Editing a minibinder against Cmr5

A single tryptophan, with its broad indole ring, stands out among the leucines, alanines and charged side chains of one helical face of Cmr5. This CRISPR type III-B/RAMP module-associated protein, from Gammaproteobacteria, is the target of an 84-residue minibinder. All structures and binding changes here come from computer prediction, not laboratory measurement.

Target sequence, possibly one domain of the protein: MAQLISQQRAAFALRHMEQALRHTPEKQRQIRTVANSIPAQIQRTGLGQTLAFALSKQGKSDGAGWTYLYELLQEWLCQEQQIYRGGTLMASLCQGDIRHYQQAQAEALALLVWVRKFARAMLESSASKERG

Starting binder sequence: DSEDKKKKKIIKKALEFLKEAEILSDDLFNELLKMLKKHDPKMVAKVILEIIDNGDFDFENEEDDNIFGEFKKLLKEMIEDDDD

Structure prediction before any mutation:
Amino acid sequence: MAQLISQQRAAFALRHMEQALRHTPEKQRQIRTVANSIPAQIQRTGLGQTLAFALSKQGKSDGAGWTYLYELLQEWLCQEQQIYRGGTLMASLCQGDIRHYQQAQAEALALLVWVRKFARAMLESSASKERG
Amino acid sequence: DSEDKKKKKIIKKALEFLKEAEILSDDLFNELLKMLKKHDPKMVAKVILEIIDNGDFDFENEEDDNIFGEFKKLLKEMIEDDDD
């Protein structure tokens, strides 16, 4: 029997990737690119530095994917799983203890497995199926 | 159009089997049905395959195991048929 939390992650990721289909192909490509790279970046530099980088891209033309993924992680960690109980994700990470940080990072990586899989299955690609 | 309707019917039966086997939660099942109504059946097949690729499933009987394998095969064929 499948684990309930794994199905909750999958359902959440699927809803967000389905919503992403409503955006332009260029925004979809940006979201797909970030979804594909963000798990490795978290593993290399940690959740906090990765989220700070994502915030630095807000409002920039090449930042739509980073903003989308930041907001997706904020919704999951602060609203759905309530590892942090209110406020913004970045503020919560800066004010929280190491136990909550480690929990948040592990949970983010677990969710992003599904986000990456569905982004690859669903979102517009710059390289592959366009030649079709 | 009639080919897409056949694919959607097969996918819907696969979703019903996966829900009855408790591989899909009610939430995930309902999301996939909504997607099937709105999107290309090939996309939905890719999504289902990603979901079932992440787990080991122990069926209580050989009949259900065979049905699961058959649906998995049918979903993979849908992806290959539309992959030009």
């Amino acid at each position: 029997m499948a684990q309930l939390i794994s199905q909750q992650r999958a359902a959440f990721a699927l809803r967000h990737m389905e919503q992403a289909l409503r955006h332009t192909p260029e925004k979809q490509r940006q979201i797909r690119t970030v979804a594909n790279s963000i798990p490795a970046q978290i593993q290399r530099t940690g959740l906090g530095q990765t989220l700070a980088f994502a915030l630095s891209k807000q409002g920039k033309s090449d930042g739509a994917g980073w903003t989308y993924l930041y907001e997706l992680l904020q919704e999951w960690l602060c609203q759905e799983q309530q590892i942090y109980r209110g406020g913004t994700l970045m503020a919560s990470l800066c004010q929280g203890d190491i136990r909550h940080y480690q929990q948040a990072q592990a949970e983010a990586l677990a969710l992003l497995v599904w986000v990456r899989k569905f982004a690859r299955a669903m979102l517009e690609s710059s390289a592959s199926k366009e030649r079709g | 159009d009639s080919e897409d309707k056949k694919k959607k019917k097969i996918i819907k039966k696969a979703l019903e089997f996966l829900k009855e086997a408790e591989i899909l939660s009610d939430d995930l099942f309902n999301e996939l049905l909504k997607m099937l109504k709105k999107h290309d059946p090939k996309m939905v097949a890719k999504v289902i395959l990603e979901i079932i690729d992440n787990g080991d499933f122990d069926f209580e009987n050989e009949e259900d195991d065979n049905i699961f394998g058959e649906f998995k095969k049918l979903l993979k064929e849908m992806i290959e048929d539309d992959d030009d």

The tryptophan is the target's Trp114, and the site's other large nonpolar residues include Leu14, Leu21, Phe118 and Met122. Its polar residues include Ser6, Gln7, Arg15, Glu18 and Lys117. The binder faces the site with its second and third helices and neighboring loops. Each round edits the best binder so far, called the parent.

Round 1. The binder's Asp27, in helix 2, forms a salt bridge with the target's Arg15, while Val47, in helix 3, packs against the target's Leu14, Phe118 and Met122. What do D27N and V47I do together?

Prediction: The pair is predicted to be harmful, and the parent stays. Asn27 only grazes the target's Ala11 and Arg15, while Ile47 keeps valine's partners. Losing the charge pair could be responsible, as could crowding by isoleucine's extra carbon.

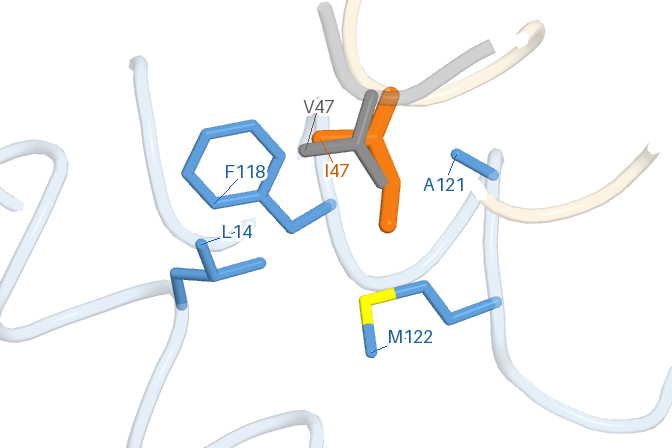
V47I beside the target's Leu14, Phe118 and Met122, with the old side chain in gray, the new one in orange and target residues in blue. Throughout, dashed lines are the polar contacts of just the one model drawn; the text counts only contacts that most of the models share.

Round 2. His39, in the binder loop after helix 2, hydrogen bonds to the target's Glu18. How does H39K fare?

Prediction: This binder is predicted to bind much worse and is set aside. Lysine might seem a natural partner for glutamate, but Lys39 loses the bond and merely brushes the target's Leu21. The compact histidine ring probably places a hydrogen bond donor where a long, flexible chain does not.

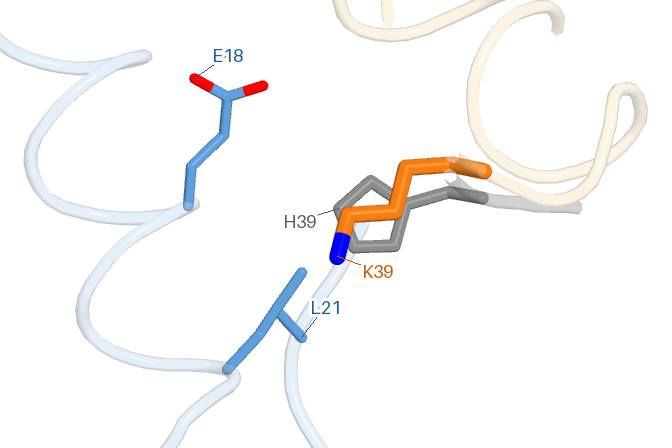
H39K with the target's Glu18 and Leu21.

Round 3. The binder's Lys13, in helix 1, has no lasting contact with the target, and Met35, in helix 2, rests on the target's Leu14 and Met122. What follows from K13Q with M35L?

Prediction: The edits are predicted to be helpful, and both enter the new parent. Gln13 also stays clear of the target. Leu35 packs against the target's Glu18 and Met122, and the binder's Glu31 gains a salt bridge to the target's Arg15. Leucine, less flexible than methionine, may seat the helix better, though an indirect effect of K13Q cannot be excluded.

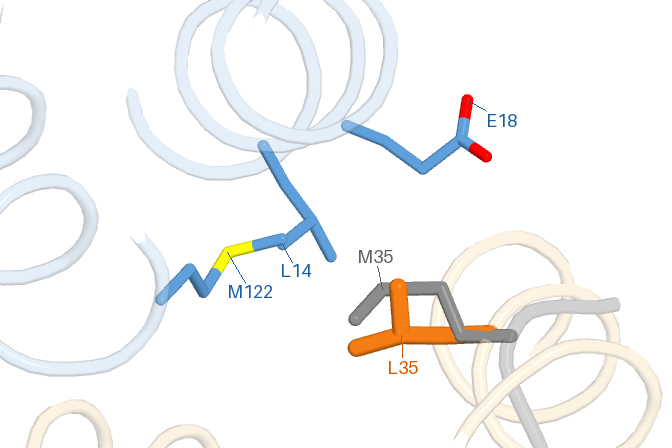
M35L among the target's Leu14, Glu18 and Met122.

Round 4. Met43, in the binder's helix 3, lies against the target's Leu21 and Met122. What is the effect of M43D?

Prediction: It is predicted to be very harmful and is dropped. The model no longer places the binder with confidence, so there are no new contacts to read. A short, charged aspartate would probably give up nonpolar packing and pay to shed its water beside two greasy residues.

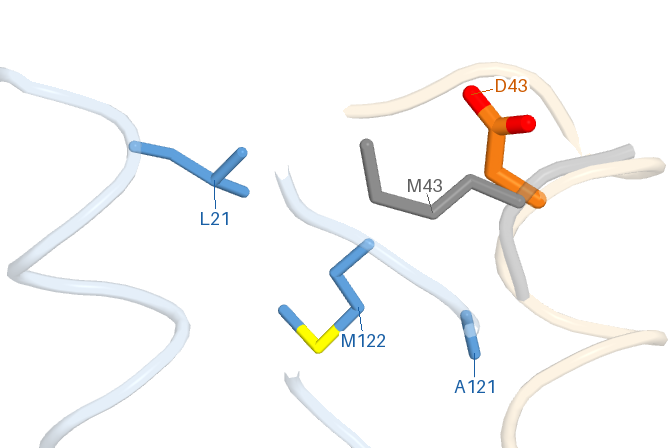
M43D near the target's Leu21, Ala121 and Met122.

Round 5. In the binder's helix 2, Asp27 pairs with the target's Arg15, and Leu28 covers the target's Ala10 and Ala11. How does the parent respond to D27Q and L28W?

Prediction: Much worse binding is predicted, so neither edit is kept. Gln27 loses the salt bridge and hardly reaches the target's Gln3. Trp28 spreads over the target's Gln7, Ala10, Ala11 and Leu14, but the binder's Ile23 and Ser25 lose their hydrogen bonds to Gln7. The bulky ring may push that loop away, although the missing charge could matter too. Touching more residues need not mean fitting better.

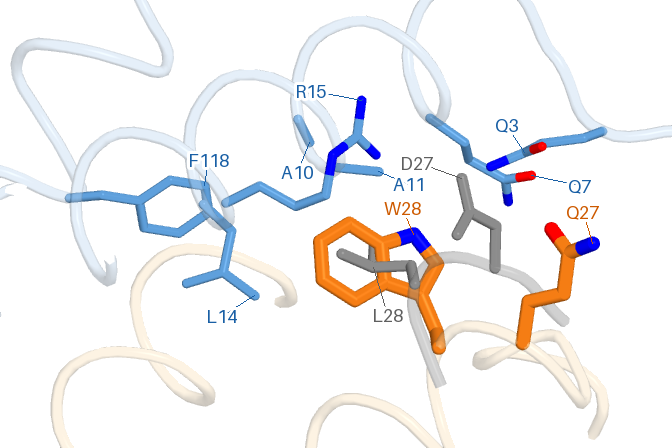
L28W and D27Q with target residues including Gln7, Ala10, Ala11, Leu14 and Arg15.

Round 6. Ile23, in the binder loop before helix 2, hydrogen bonds through its backbone to the target's Gln7. The binder's Val47 sits against the target's Leu14, Phe118 and Met122. What comes of I23S with V47Y?

Prediction: The combination is predicted to be severely harmful and is discarded. No reliable bound arrangement emerges. Serine retains the backbone groups, whereas tyrosine brings a large ring into a space that suits valine, so crowding at position 47 is plausible but unproven.

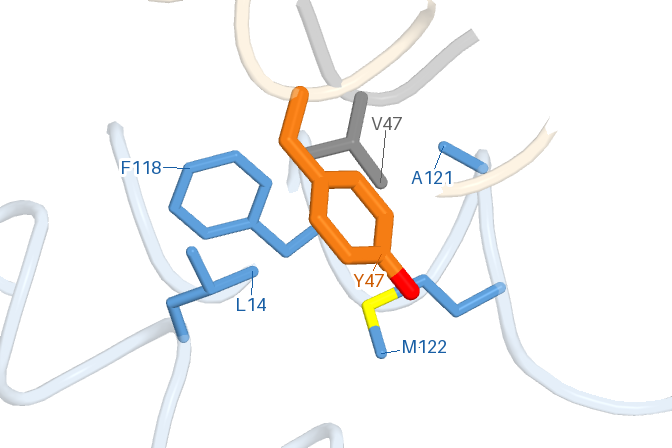
V47Y with the target's Leu14, Phe118, Ala121 and Met122.

Round 7. The binder's loop residue Glu22 now only skims the target's Gln7, and Val47 still meets the target's Leu14, Phe118 and Met122. Where do E22D and V47L lead?

Prediction: The variant is predicted to bind far worse, leaving the parent in place. Asp22 remains marginal and Leu47 keeps the same partners. Elsewhere, the binder's His39 loses its bond to the target's Glu18, and the binder's Lys46 comes off the target's Ala121. Leucine's longer reach may shift helix 3, but this round alone cannot separate the edits.

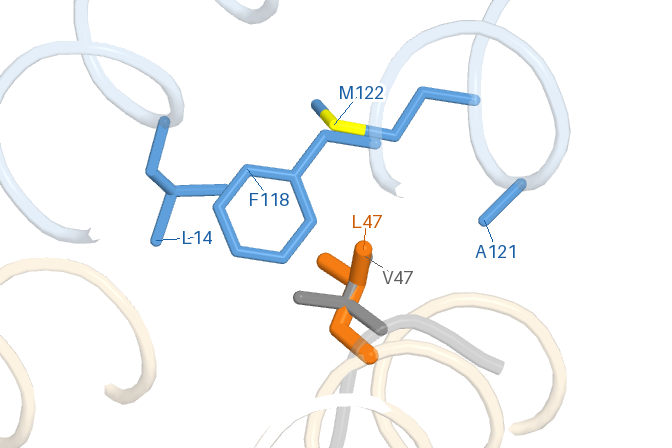
V47L facing the target's Leu14, Phe118, Ala121 and Met122.

Round 8. Leu35, in the binder's helix 2, packs against the target's Glu18 and Met122. What happens with L35R?

Prediction: A very harmful effect is predicted, and leucine stays. The binder's placement becomes uncertain. Arginine could in principle pair with Glu18, but this position also faces Met122, and a large charged group probably fits poorly there.

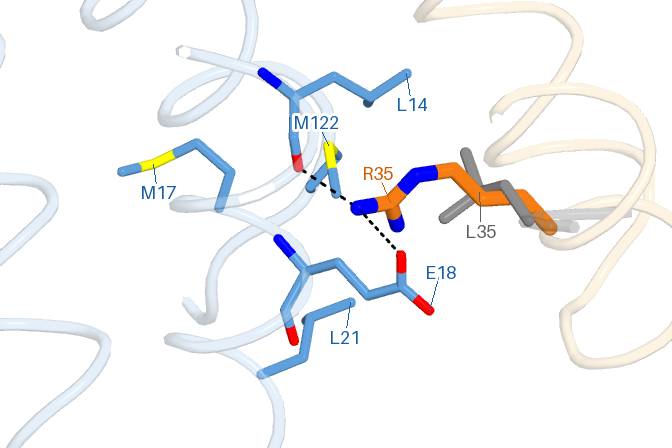
L35R with the target's Leu14, Met17, Glu18, Leu21 and Met122.

Round 9. The binder's Glu22 makes only glancing contact with the target's Gln7. What does E22D do alone?

Prediction: It is predicted to be harmless but brings no gain, so the parent is unchanged. Asp22 keeps the charge and the same faint contact. This points to V47L as the main source of the loss in round 7, and suggests that even one extra carbon can matter at position 47.

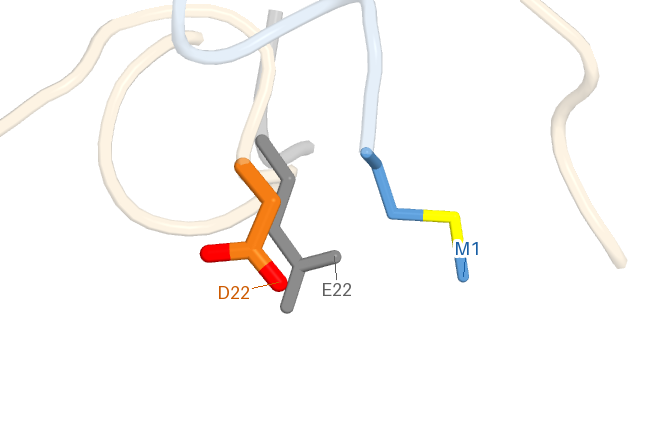
E22D with the target's Met1.

Round 10. The binder's Leu28 lies over the target's Ala10 and Ala11, and Ile51, in helix 3, touches the target's Trp114 and Phe118. How do L28M and I51V compare with the parent?

Prediction: Predicted binding is about the same, and the edits are not adopted. Met28 covers both alanines and reaches the target's Gln7, while Val51 keeps Phe118 but not Trp114. Both positions seem to accept a modest nonpolar swap, unless opposing effects cancel.

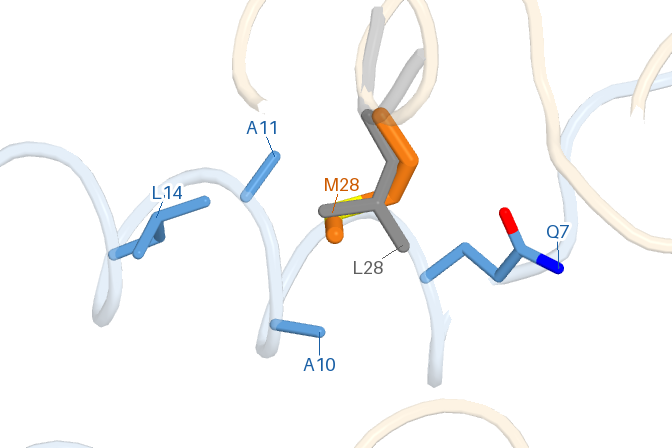
L28M over the target's Gln7, Ala10, Ala11 and Leu14.

Round 11. The binder's Ile23 holds the target's Gln7 by a backbone hydrogen bond. What does I23K change?

Prediction: The edit is predicted to be helpful and joins the parent. Lys23 keeps the backbone bond. The binder's Asp27 now packs on the target's Ala11 and the binder's Leu28 on Gln7, while the binder's Ser25 loses its packing against Gln7. Lysine gains no partner of its own, so the benefit may come from a small resettling of the loop and helix 2.

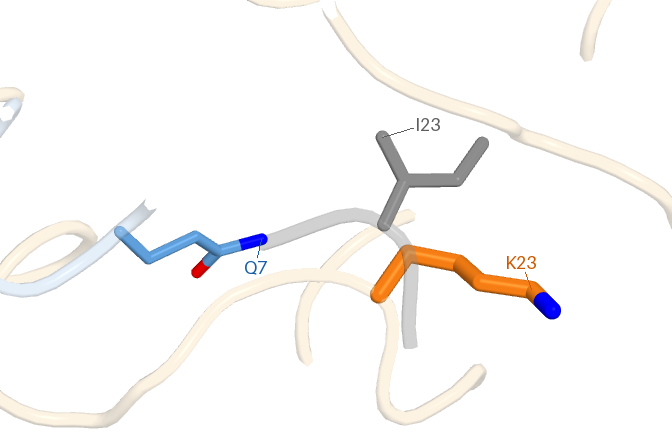
I23K next to the target's Gln7.

Round 12. Gly55, in the binder's helix 3, makes no persistent contact with the target. What is the result of G55E?

Prediction: This binder is predicted to bind better and becomes the parent. Glu55 hydrogen bonds to the target's Ser6 and packs against the target's Trp114. Glutamate offers both a carbon stem to lay on the ring and a polar tip to meet the hydroxyl, which likely explains the gain. It also favors a helix more than glycine does.

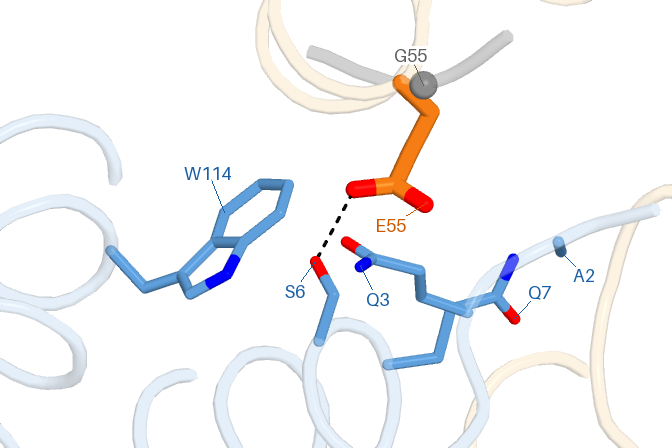
G55E with target residues including Ser6, Gln7 and Trp114.

Round 13. Next door in the binder, Asn54 leans on the target's Trp114 and Lys117. How does N54E turn out?

Prediction: It is predicted to be harmless, with no clear advantage, and is not kept. Glu54 retains both contacts and adds a salt bridge to Lys117. The binder's Glu50 and Asp53 already pair with that lysine, so another acid may have little to add.

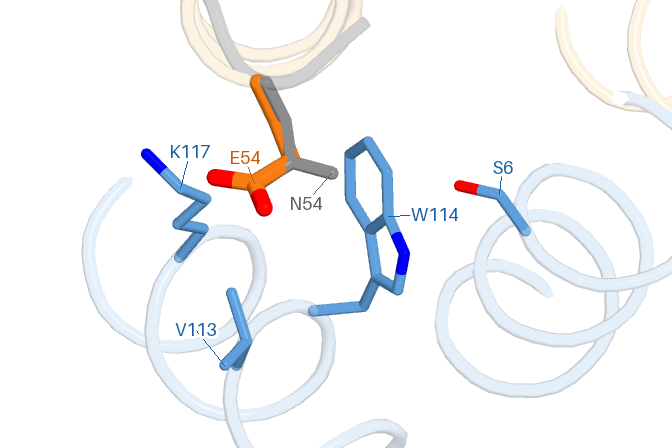
N54E with the target's Ser6, Val113, Trp114 and Lys117.

Round 14. The binder's loop residue Ser25 touches the target's Gln7 and hydrogen bonds to it through both backbone and side chain. The binder's Asn54 rests on the target's Trp114 and Lys117. What about S25E with N54E?

Prediction: The pair is predicted to be neutral, and the parent stands. Glu25 loses the side-chain bond, keeps the backbone bond and packs on the target's Leu4 and Gln7. Glu54 again bridges to Lys117 and also reaches the target's Val113. The serine hydroxyl appears replaceable, perhaps because the new packing compensates.

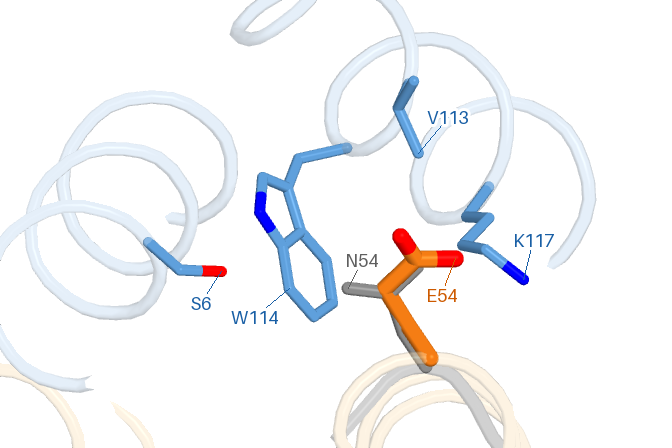
N54E, from the pair with S25E, beside the target's Val113, Trp114 and Lys117.

Round 15. Glu50, in the binder's helix 3, packs against the target's Lys117 and forms a salt bridge with it. What does E50A do?

Prediction: Binding is predicted to be essentially unchanged, and the edit is passed over. Ala50 still touches Lys117 but cannot pair with its charge. The binder's Asp53 may be partner enough, and exposed salt bridges often contribute little.

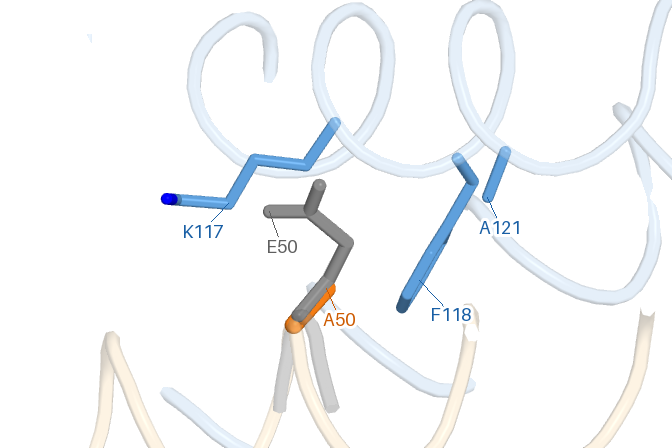
E50A with the target's Lys117, Phe118 and Ala121.

Round 16. The binder's Glu50 pairs with the target's Lys117, and its neighbor Ile51 contacts the target's Trp114 and Phe118. What happens when E50A and I51V are combined?

Prediction: Together they are predicted to be harmless, though not enough to displace the parent. Ala50 again gives up the salt bridge, Val51 touches both rings, and the binder's Glu55 gains a hydrogen bond to the target's Gln7. This stretch of helix seems to tolerate smaller side chains.

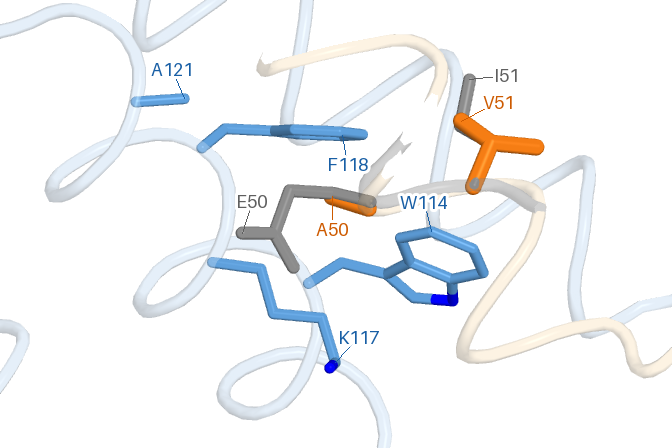
E50A and I51V facing the target's Trp114, Lys117, Phe118 and Ala121.

Round 17. The binder's Ser25 bonds to the target's Gln7, while Ile51 lies on the target's Trp114 and Phe118. How does S25E fare with I51V?

Prediction: The variant is predicted to bind about as well as the parent, which is retained. Glu25 keeps the backbone bond and packs on the target's Leu4 and Gln7, and Val51 meets both rings. Each edit apparently preserves what matters at its position.

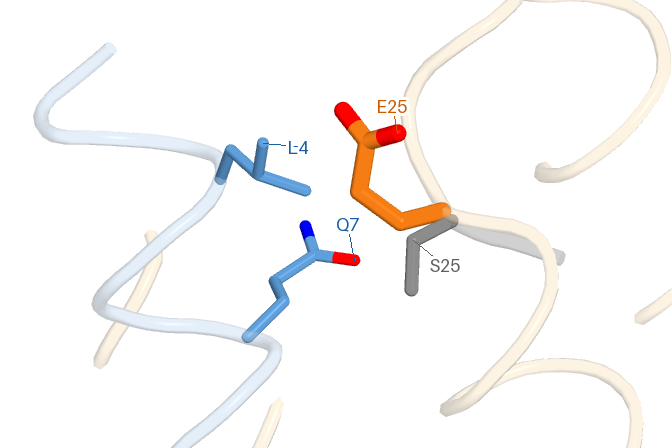
S25E, from the pair with I51V, with the target's Leu4 and Gln7.

Round 18. The binder's Ile79, in helix 4, has no regular contact with the target, while Ser25 engages the target's Gln7. What do S25E and I79V bring?

Prediction: No real change in binding is predicted, and neither is carried forward. Glu25 repeats its backbone bond to Gln7 and its packing on the target's Leu4 and Gln7. Val79 stays off the interface, where trimming one carbon would be expected to matter little.

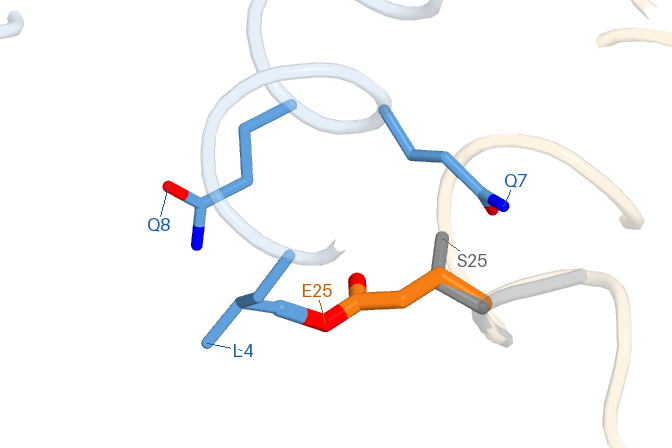
S25E, from the pair with I79V, with the target's Leu4, Gln7 and Gln8.

Round 19. The binder's Ile51 packs on the target's Trp114 and Phe118. What does I51V do by itself?

Prediction: It is predicted to be harmless, and the parent remains. Val51 keeps both aromatic partners. The binder's His39 picks up the target's Leu21, and the binder's Glu55 bonds to the target's Gln7, with no net benefit. Valine seems large enough for this spot.

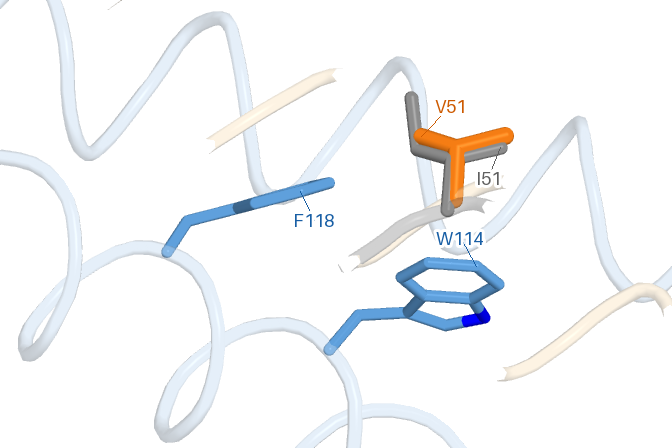
I51V against the target's Trp114 and Phe118.

The best design is the parent formed in round 12, carrying K13Q, I23K, M35L and G55E. It is predicted to bind far better than the starting design, and its interface is modelled with confidence.

Final binder sequence: DSEDKKKKKIIKQALEFLKEAEKLSDDLFNELLKLLKKHDPKMVAKVILEIIDNEDFDFENEEDDNIFGEFKKLLKEMIEDDDD

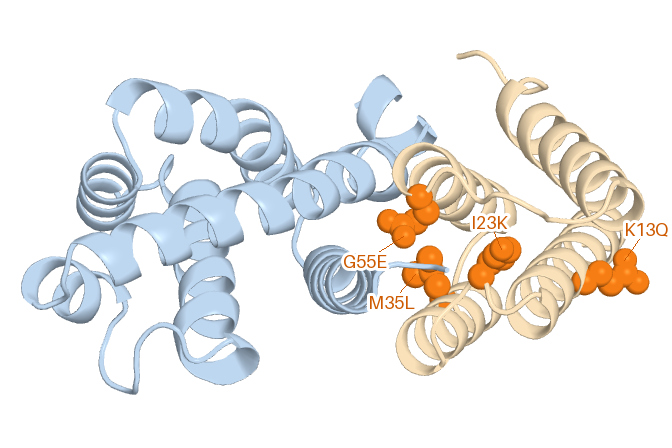
The whole final complex, with the target in pale blue, the binder in pale orange and side chains that differ from the start as orange spheres.

For this target, the predictions favor a closely fitted nonpolar center. The binder's Leu32, Leu35, Met43 and Val47 cover the target's Leu14, Leu21, Phe118 and Met122. Charged side chains at binder positions 35 and 43 are best avoided. So is anything larger than valine at 47, since every such variant is predicted to bind worse, although each carries a second edit. Binder position 28 suits leucine or methionine over the target's alanines, with tryptophan suspect, and 51 accepts isoleucine or valine.

Around that center, the predictions favor well-placed polar groups: histidine rather than lysine at binder position 39 for the target's Glu18, and glutamate at 55 for the target's Ser6 and Trp114. The binder loop should keep its backbone bonds to the target's Gln7, with lysine preferred to isoleucine at 23. Acids at binder positions 27 and 31 meet the target's Arg15, and Asp27 is prudent to keep, though it is never changed alone. Binder positions 22, 25, 50 and 54 are more forgiving, and adding or removing one salt bridge to the target's Lys117 makes little predicted difference.